The binder covered a mostly helical surface on a bacterial TIGR02391 family protein, where hydrophobic and aromatic side chains lay among small polar residues and charged groups. Every structure and binding effect described here was a computational prediction, with no experimental measurement behind it.

Target sequence: MGYFLDERCGVHHLVDQEFEHNRQSTLKCLENSRYGGVRSAFENAYSHFDSQPQDTKVAVRSIFEALEILTKLMAKTDKLNKSAVENMLEPLALRQCGTDETARRAVHKMFLGFAEWVDAIHFYRHGQGQSEPVAPSIDFAVYALSSGTGFLRWLLTIDSNELNAGS

Starting binder sequence: GDSSSKEKIRKMFDGFDFALFFQIGFYIDFGISDERKKDLLELLDDLKKIASPEQQKKIDEYKKIIKKIN

The predicted pose of the binder on its target:
């Protein structure tokens, strides 16, 4: 039933359409010279996802690297982790909400979702124990790249707002 | 003020919207806990209060999809 989206064909079609739009829209946001390193890691992620043979391991690591480079531009941190998200990135967004409690609640919950994504990707970066690493599945890589790209655009908006405020 | 803050949040929505869209796809494939489903629906209700009319339409569509997961 197409209305319930319980058929994988209907869901995959929607994902494919938004995947390319998400990618192209984000590249446009990365044109500023400030984001050169972010753009390089971002392009590397999609290049390895599109390569033959496909390299989901490097693709997932590279989208995380793009977010990590951007986080370092936005905040005083040497890595991207749950603590940096909660203690360094979220406050920047909350400052932009002012005293609007509805906006502050929404932003907090948005950052909870981002922190979960960071933890999921961190597991693949730092191993699955002491055994040999396993390449992410294609489905996980699609999730990681697509959601990560969305978070990247979101953080770019926060960064742009901070820069325009002129502090 | 308030109008400037709301416009900043509306601009954030574009990136968050894409992130959420792909998260929903992940939840369709792998399921979602009752707690996370409640949190997402509450988030979307809060975002709808700030959103433009076009964004509100997307939020309503996402709520319909999330309610049917599991």
């Amino acid at each position: 039933m197409g209305y319930f989206l319980d058929e994988r064909c209907g869901v995959h079609h929607l994902v494919d359409q938004e995947f390319e739009h998400n990618r192209q829209s984000t590249l446009k946001c990365l044109e500023n010279s400030r984001y050169g390193g972010v753009r390089s890691a971002f392009e590397n992620a999609y290049s390895h996802f599109d390569s033959q043979p496909q390299d989901t391991k490097v693709a997932v690591r590279s989208i995380f690297e793009a977010l990590e480079i951007l986080t370092k531009l936005m905040a005083k941190t040497d890595k991207l982790n749950k603590s940096a998200v909660e203690n360094m990135l979220e406050p920047l967004a909350l400052r932009q909400c002012g005293t609007d409690e509805t906006a502050r609640r929404a932003v907090h919950k948005m950052f909870l979702g981002f922190a979960e994504w960071v933890d999921a990707i961190h597991f693949y970066r730092h191993g699955q124990g002491q055994s040999e690493p396993v390449a992410p599945s294609i489905d996980f890589a699609v999730y990681a790249l697509s959601s990560g790209t969305g978070f990247l655009r979101w953080l770019l908006t926060i960064d742009s707002n901070e820069l325009n405020a002129g502090s | 003020g308030d109008s400037s803050s709301k416009e900043k949040i509306r601009k954030m929505f574009d990136g968050f919207d894409f992130a959420l869209f792909f998260q929903i796809g992940f939840y369709i494939d792998f399921g979602i806990s009752d707690e996370r489903k409640k949190d997402l629906l509450e988030l979307l209700d809060d975002l709808k209060k700030i959103a433009s009319p076009e964004q509100q339409k997307k939020i309503d569509e996402y709520k319909k999809i999330i309610k049917k997961i599991n």

The 70-residue minibinder had three helices and met the target mainly through the first two. Each design added mutations to the incumbent, the best binder up to that point, and was compared with it.

The first design put alanine in place of Lys8, glutamate in place of Phe18 and glycine in place of Phe22, and predicted binding was weaker. In the binder's first helix, Glu18 gained a salt bridge to target Arg153, but Gly22 gave up the ring's contacts with target Val15, Glu18 and Phe19. The new charge pair may not have repaid the lost packing. Position 8 kept only a faint contact.

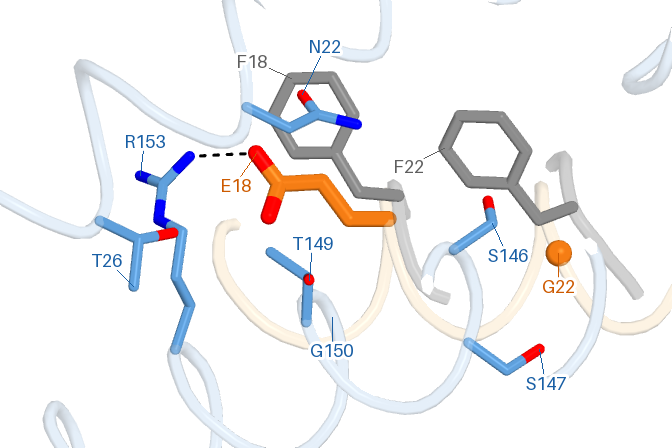
Glutamate in place of Phe18 and glycine in place of Phe22 near target Asn22, Ser146 and Arg153, with old side chains gray, new ones orange and target residues blue. Each close-up shows one of several predicted models, with close polar atoms joined by dashes; a bond that most other predictions lack is treated as absent in the text.

Arginine in place of Tyr27, asparagine in place of Asp29 and histidine in place of Lys68 were together predicted to be harmful. Neither Arg27 nor Asn29 held a lasting contact, and His68 only grazed the target. Removing the acid cost a salt bridge to target Arg8, which may have helped position the first helix, since the binder shifted on the surface.

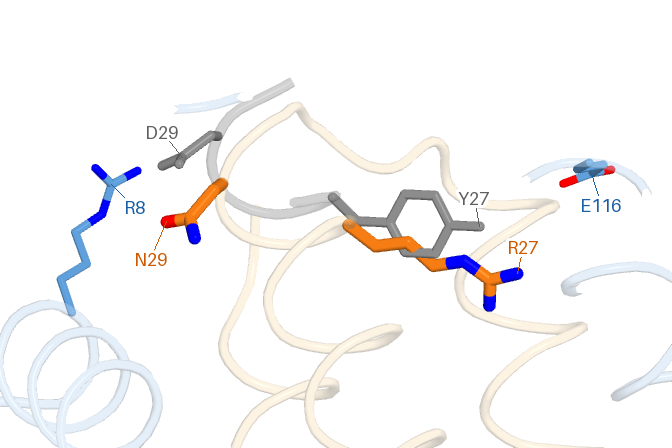
Asparagine in place of Asp29 and arginine in place of Tyr27, with target Arg8 and Glu116.

With arginine in place of Ser5, tyrosine in place of Phe16 and leucine in place of Ile50, predicted affinity rose sharply. Phe16 had rested against target Met110. Tyrosine kept that contact, hydrogen-bonded to the same residue's backbone and also met target Phe151 and Trp154. A ring with a polar tip plausibly suited a hydrophobic site with an available backbone partner.

Arg5 hydrogen-bonded to the backbone of target Cys97, whereas serine had used that of target Gln96. Leu50 sat against target Thr102 and Ala103 as isoleucine had. This design became the incumbent, and all three mutations were carried forward.

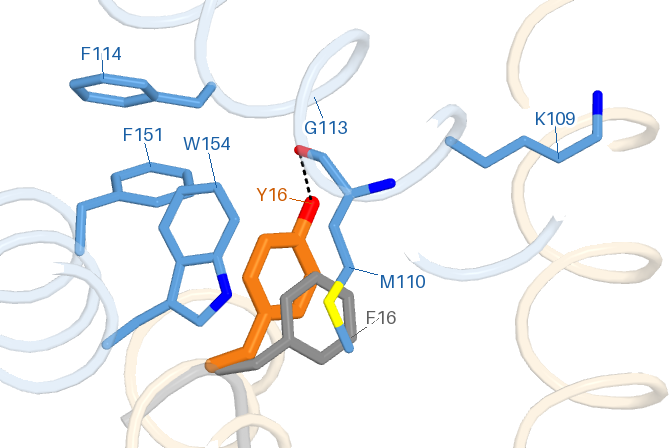
Tyrosine in place of Phe16, with target Met110, Phe151 and Trp154.

The fourth design had asparagine in place of Ala19, tyrosine in place of Phe21 and glutamine in place of Leu43, and was predicted to be very damaging. No reliable binding arrangement emerged, so the new contacts were unknown. Ala19 had nestled against target Ser147, Gly150 and Phe151, Phe21 against target Glu18, and Leu43 against target Ala106, Lys109 and Met110. Burying polar amides at the alanine and leucine sites may have been costly.

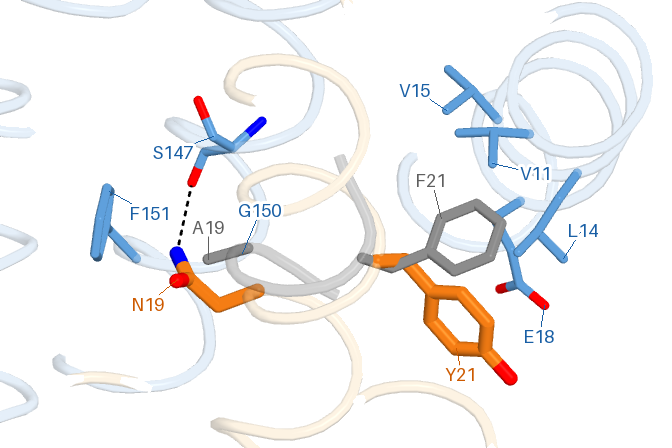
Tyrosine in place of Phe21 and asparagine in place of Ala19, with target Glu18, Ser147, Gly150 and Phe151.

Tyrosine in place of Phe18, lysine in place of Phe21 and alanine in place of Phe22 had a positive predicted effect. Phe18 had touched target His21, Asn22 and Arg153. Tyr18 lay against target Val15, Glu18, Asn22 and Ser146, with hydrogen bonds to that serine and to the backbone of target Val15 and Phe19.

Ala22 retained contact with target Ser146 and Ser147, and its smaller size may have let the tyrosine occupy space vacated by Phe22. Lys21 added a salt bridge to its existing neighbor, target Glu18, while binder Tyr27 now engaged target Glu116. All three mutations passed into the new incumbent.

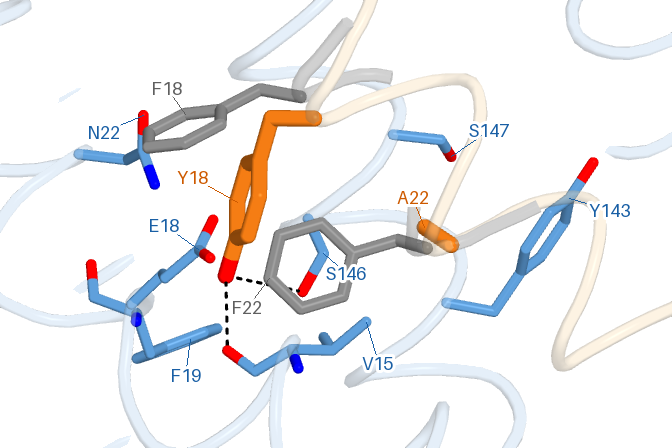
Tyrosine in place of Phe18 and alanine in place of Phe22, with target Val15, Phe19, Ser146 and Ser147.

Next came glutamine in place of Gly15, leucine in place of Tyr18 and isoleucine in place of Phe26, and predicted affinity fell. Gln15 gained a hydrogen bond to target Arg153, but Leu18 could not supply the tyrosine's hydrogen bonds. Ile26 touched target Tyr143 without reaching target Phe140. The two aromatic side chains probably offered more than the glutamine added.

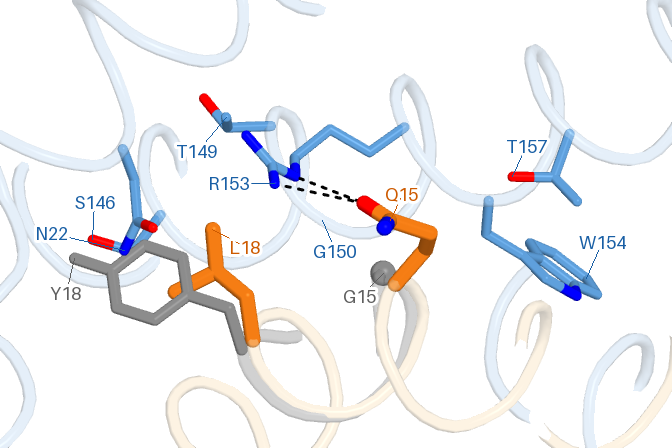
Leucine in place of Tyr18 and glutamine in place of Gly15, with target Asn22, Ser146 and Arg153.

Alanine in place of Arg5, glutamine in place of Met12 and isoleucine in place of Glu61 were predicted to be tolerated, with no clear gain to displace the incumbent. Ala5 stayed against target Cys97 and Asp100 without arginine's hydrogen bond, suggesting that the bond was dispensable. Gln12 remained beside target Trp154 and Ile158 and added a hydrogen bond to the tryptophan. Position 61 stayed off the interface.

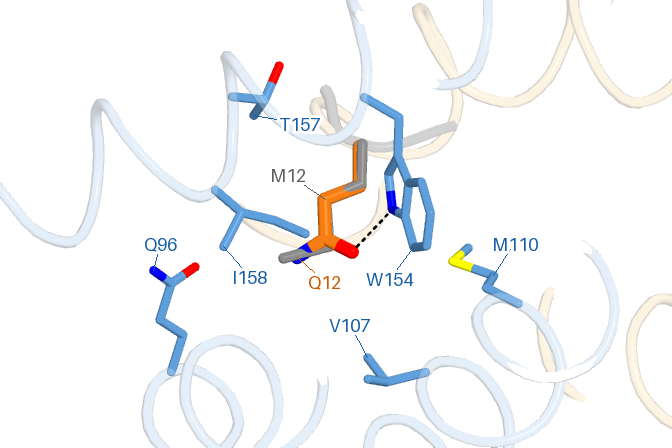
Glutamine in place of Met12, with target Gln96, Trp154 and Ile158.

Predicted binding was essentially unchanged by valine in place of Lys8, glutamine in place of Lys11 and leucine in place of Asp39. Positions 8 and 11 only skimmed the target before and after, and Leu39 loosened a contact with target Lys109. Binder Met12 gained neighbors while binder Tyr18 lost its backbone hydrogen bonds, changes that may have offset each other. The incumbent was retained.

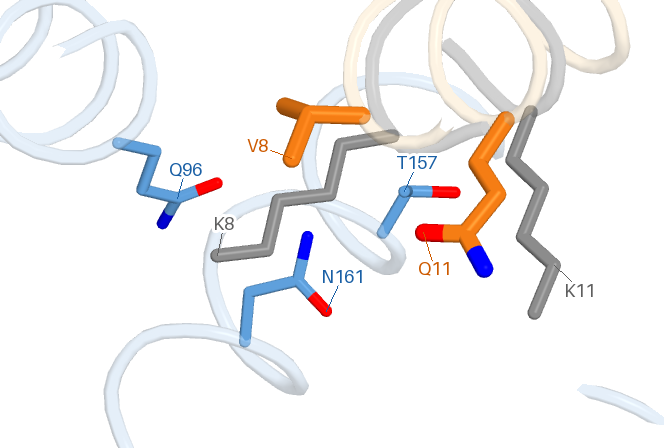
Valine in place of Lys8 and glutamine in place of Lys11, with target Gln96, Thr157 and Asn161.

The ninth design carried serine in place of Arg5, phenylalanine in place of Tyr16 and glutamate in place of Asp46, and predicted binding was much weaker. Phe16 lost the hydrogen bond to target Met110 and the contact with target Phe151. Ser5 lost its hold on target Cys97, while Glu46 preserved the salt bridge to target Arg105. Since alanine had been tolerated at position 5, the missing tyrosine hydroxyl was the likeliest cause, though it was not tested alone.

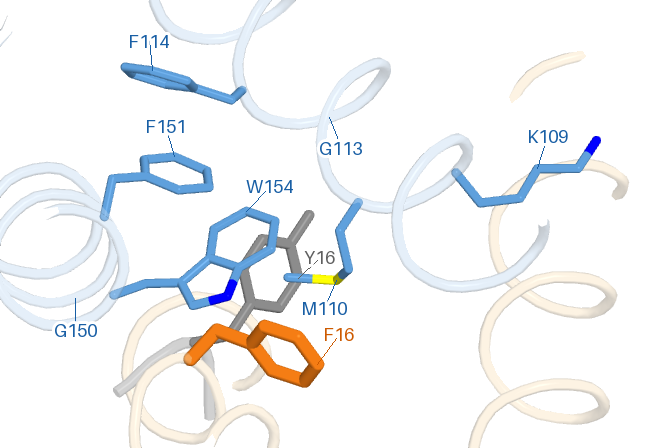
Phenylalanine in place of Tyr16, with target Met110, Phe151 and Trp154.

A design with arginine in place of Lys8, leucine in place of Ile9 and isoleucine in place of Leu47 had a negative predicted effect. Arg8 settled against target Asn161 and Leu9 added target Cys97, but Ile47 kept target Met110 while losing target Ala106. Binder Met12 also parted from target Trp154. The altered branching may have unsettled the hydrophobic fit, though the contacts gave no clear answer.

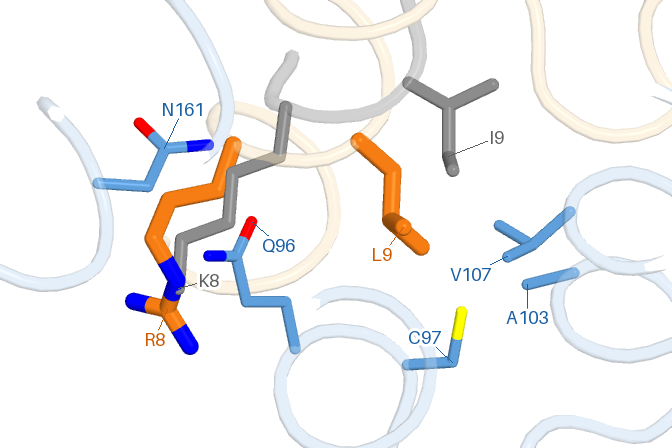
Leucine in place of Ile9 and arginine in place of Lys8, with target Cys97, Ala103 and Asn161.

Tyrosine in place of Ala19, asparagine in place of Tyr27 and valine in place of Asn70 were predicted to be harmful as a set. Tyr19 met the same target residues as alanine, so its bulk reached no new partner and may have displaced binder Tyr18, which lost target Val15 and Glu18. Asn27 dropped the hydrogen bond and packing with target Glu116. Position 70, at the chain's end, remained uninvolved.

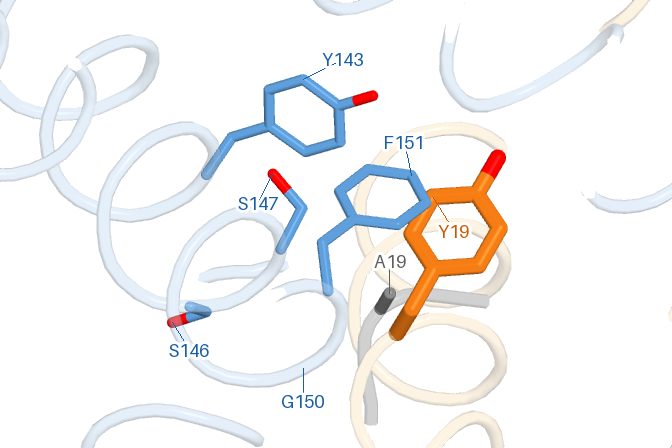
Tyrosine in place of Ala19, with target Ser147, Gly150 and Phe151.

Histidine in place of Lys11, isoleucine in place of Lys21 and aspartate in place of Glu42 were predicted to be harmless but no better, leaving the incumbent standing. Ile21 traded the salt bridge to target Glu18 for hydrophobic contact with target Val11, Leu14 and Val15. The shorter Asp42 touched target Lys109 without a salt bridge, and His11 rested on target Thr157. Added packing may have balanced the lost charge pairs.

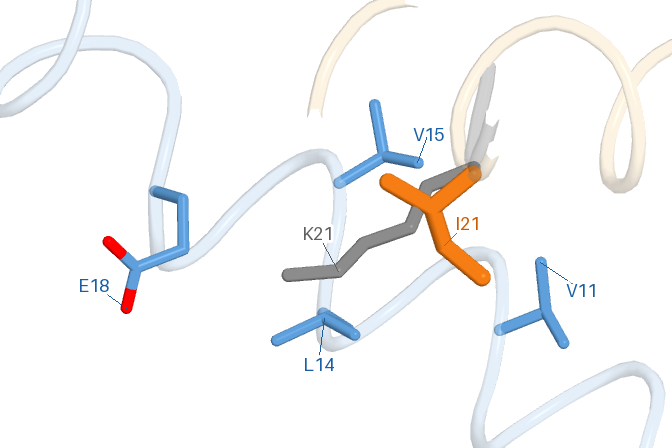
Isoleucine in place of Lys21, with target Val11, Leu14, Val15 and Glu18.

With alanine in place of Gly25, glutamate in place of Arg36 and valine in place of Ile66, predicted affinity fell. Ala25 gained contact with target His12, and position 66 stayed clear of the target. In the second helix, the charge reversal at 36 removed a salt bridge to target Glu116 and may have introduced repulsion. Binder Tyr16 also lost its hydrogen bond to target Met110.

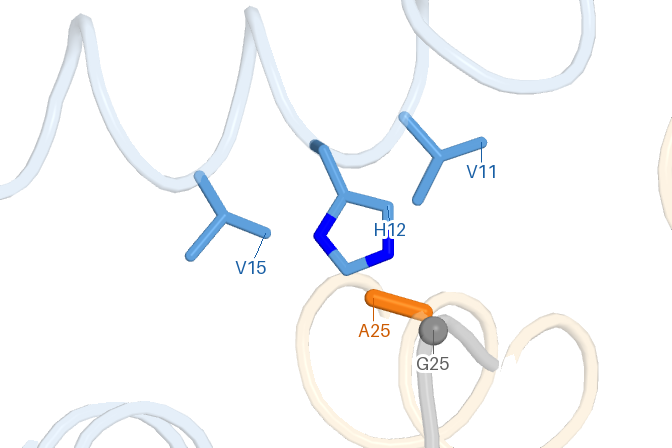
Alanine in place of Gly25, with target Val11, His12 and Val15.

Histidine in place of Tyr16, methionine in place of Tyr27 and tyrosine in place of Glu42 were predicted to be highly damaging. His16 kept the tyrosine's three neighbors but not its hydrogen bond to target Met110, perhaps because it was too short. Met27 let go of target Glu116, and Tyr42 touched target Lys109 with no charge to pair with it. Each mutation thus removed a polar interaction.

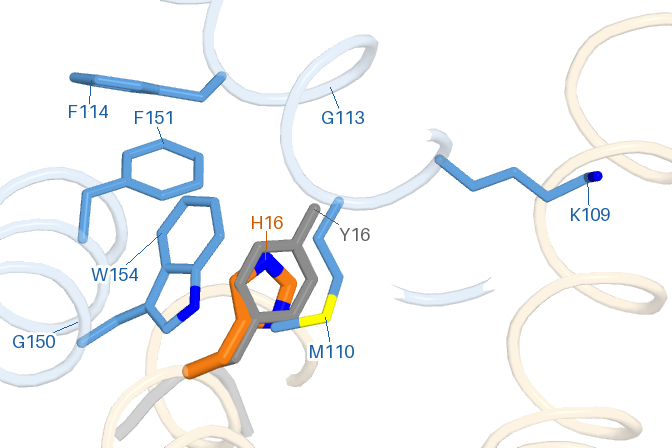
Histidine in place of Tyr16, with target Met110, Phe151 and Trp154.

Predicted binding was weaker with glycine in place of Ala22, leucine in place of Phe26 and isoleucine in place of Glu42. Gly22 only brushed target Ser146 and Ser147, and glycine also tends to destabilize helices. Leu26 retained both aromatic partners, while Ile42 gave up the salt bridge to target Lys109. Binder Tyr18 lost its backbone hydrogen bonds, perhaps because the nearby alanine had supported it.

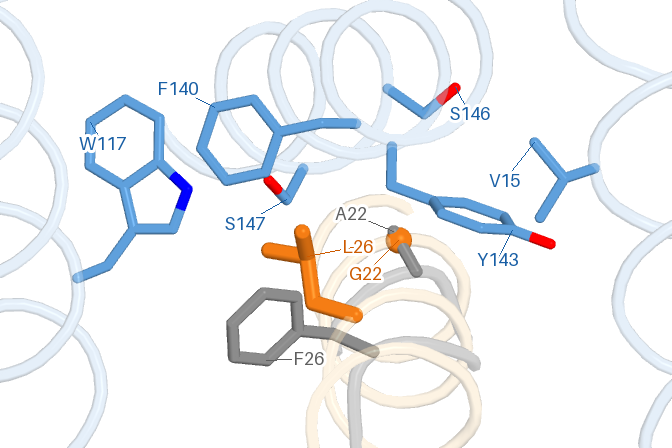
Leucine in place of Phe26 and glycine in place of Ala22, with target Phe140, Tyr143, Ser146 and Ser147.

Tyrosine in place of Arg5, histidine in place of Tyr16 and asparagine in place of Leu50 had a strongly negative predicted effect. The binder could not be placed reliably, leaving no new contacts to interpret. The mutations removed the side chains that had hydrogen-bonded to target Cys97 and Met110 and the leucine covering target Thr102 and Ala103. The result was consistent with a need for Tyr16 but did not isolate it.

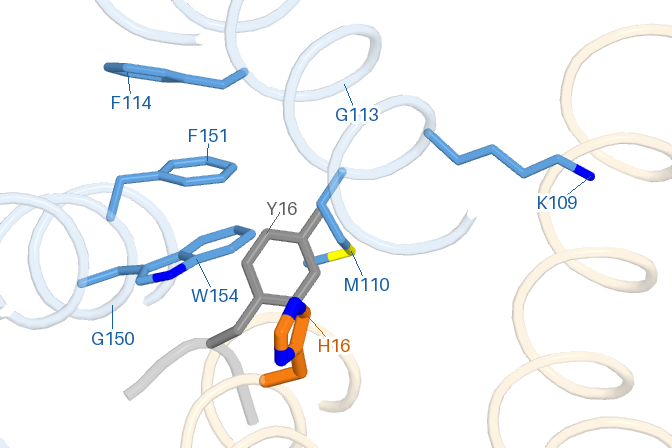
Histidine in place of Tyr16, with target Met110, Gly113, Phe151 and Trp154.

The best design overall was the fifth, which carried Arg5, Tyr16, Tyr18, Lys21, Ala22 and Leu50. Its interface was modelled with confidence, and its predicted binding was much stronger than that of the starting binder.

Final binder sequence: GDSSRKEKIRKMFDGYDYALKAQIGFYIDFGISDERKKDLLELLDDLKKLASPEQQKKIDEYKKIIKKIN

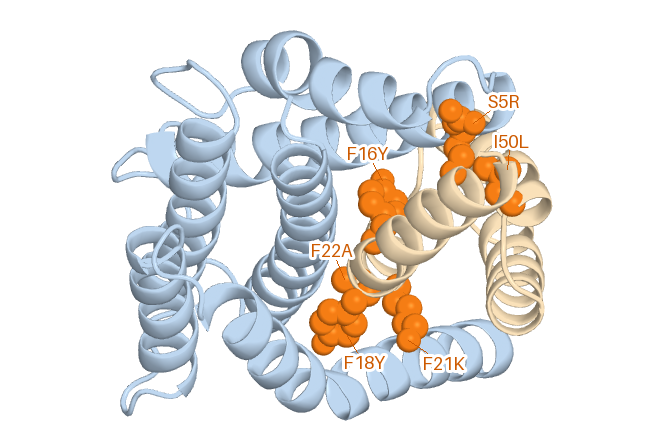
The final complex, with the target pale blue, the binder pale orange and side chains that differ from the start as orange spheres.

Because mutations came in groups, the preferences at individual positions remained inferences. The predictions most clearly favored tyrosine at binder position 16, lying among target Met110, Phe151 and Trp154 and hydrogen-bonding to the methionine's backbone. They also favored tyrosine at 18, near target Val15 and Ser146, with small alanines at 19 and 22 against the target helix bearing Ser147.

Around these, the favored binder kept Phe26 against target Phe140 and Tyr143, and leucines at 43, 47 and 50 along the target stretch from Thr102 to Met110. Binder Tyr27 and Arg36 paired with target Glu116, and acids at binder positions 29 and 46 met target Arg8 and Arg105. Binder positions 5, 8, 11, 12, 21 and 39 each accepted an alternative with little predicted change.

The predictions argued above all against replacing binder Tyr16, even with phenylalanine or histidine. They also disfavored designs with glycine at 22, larger side chains at 19, polar amides at 43 or 50, or the loss of either binder partner of target Glu116.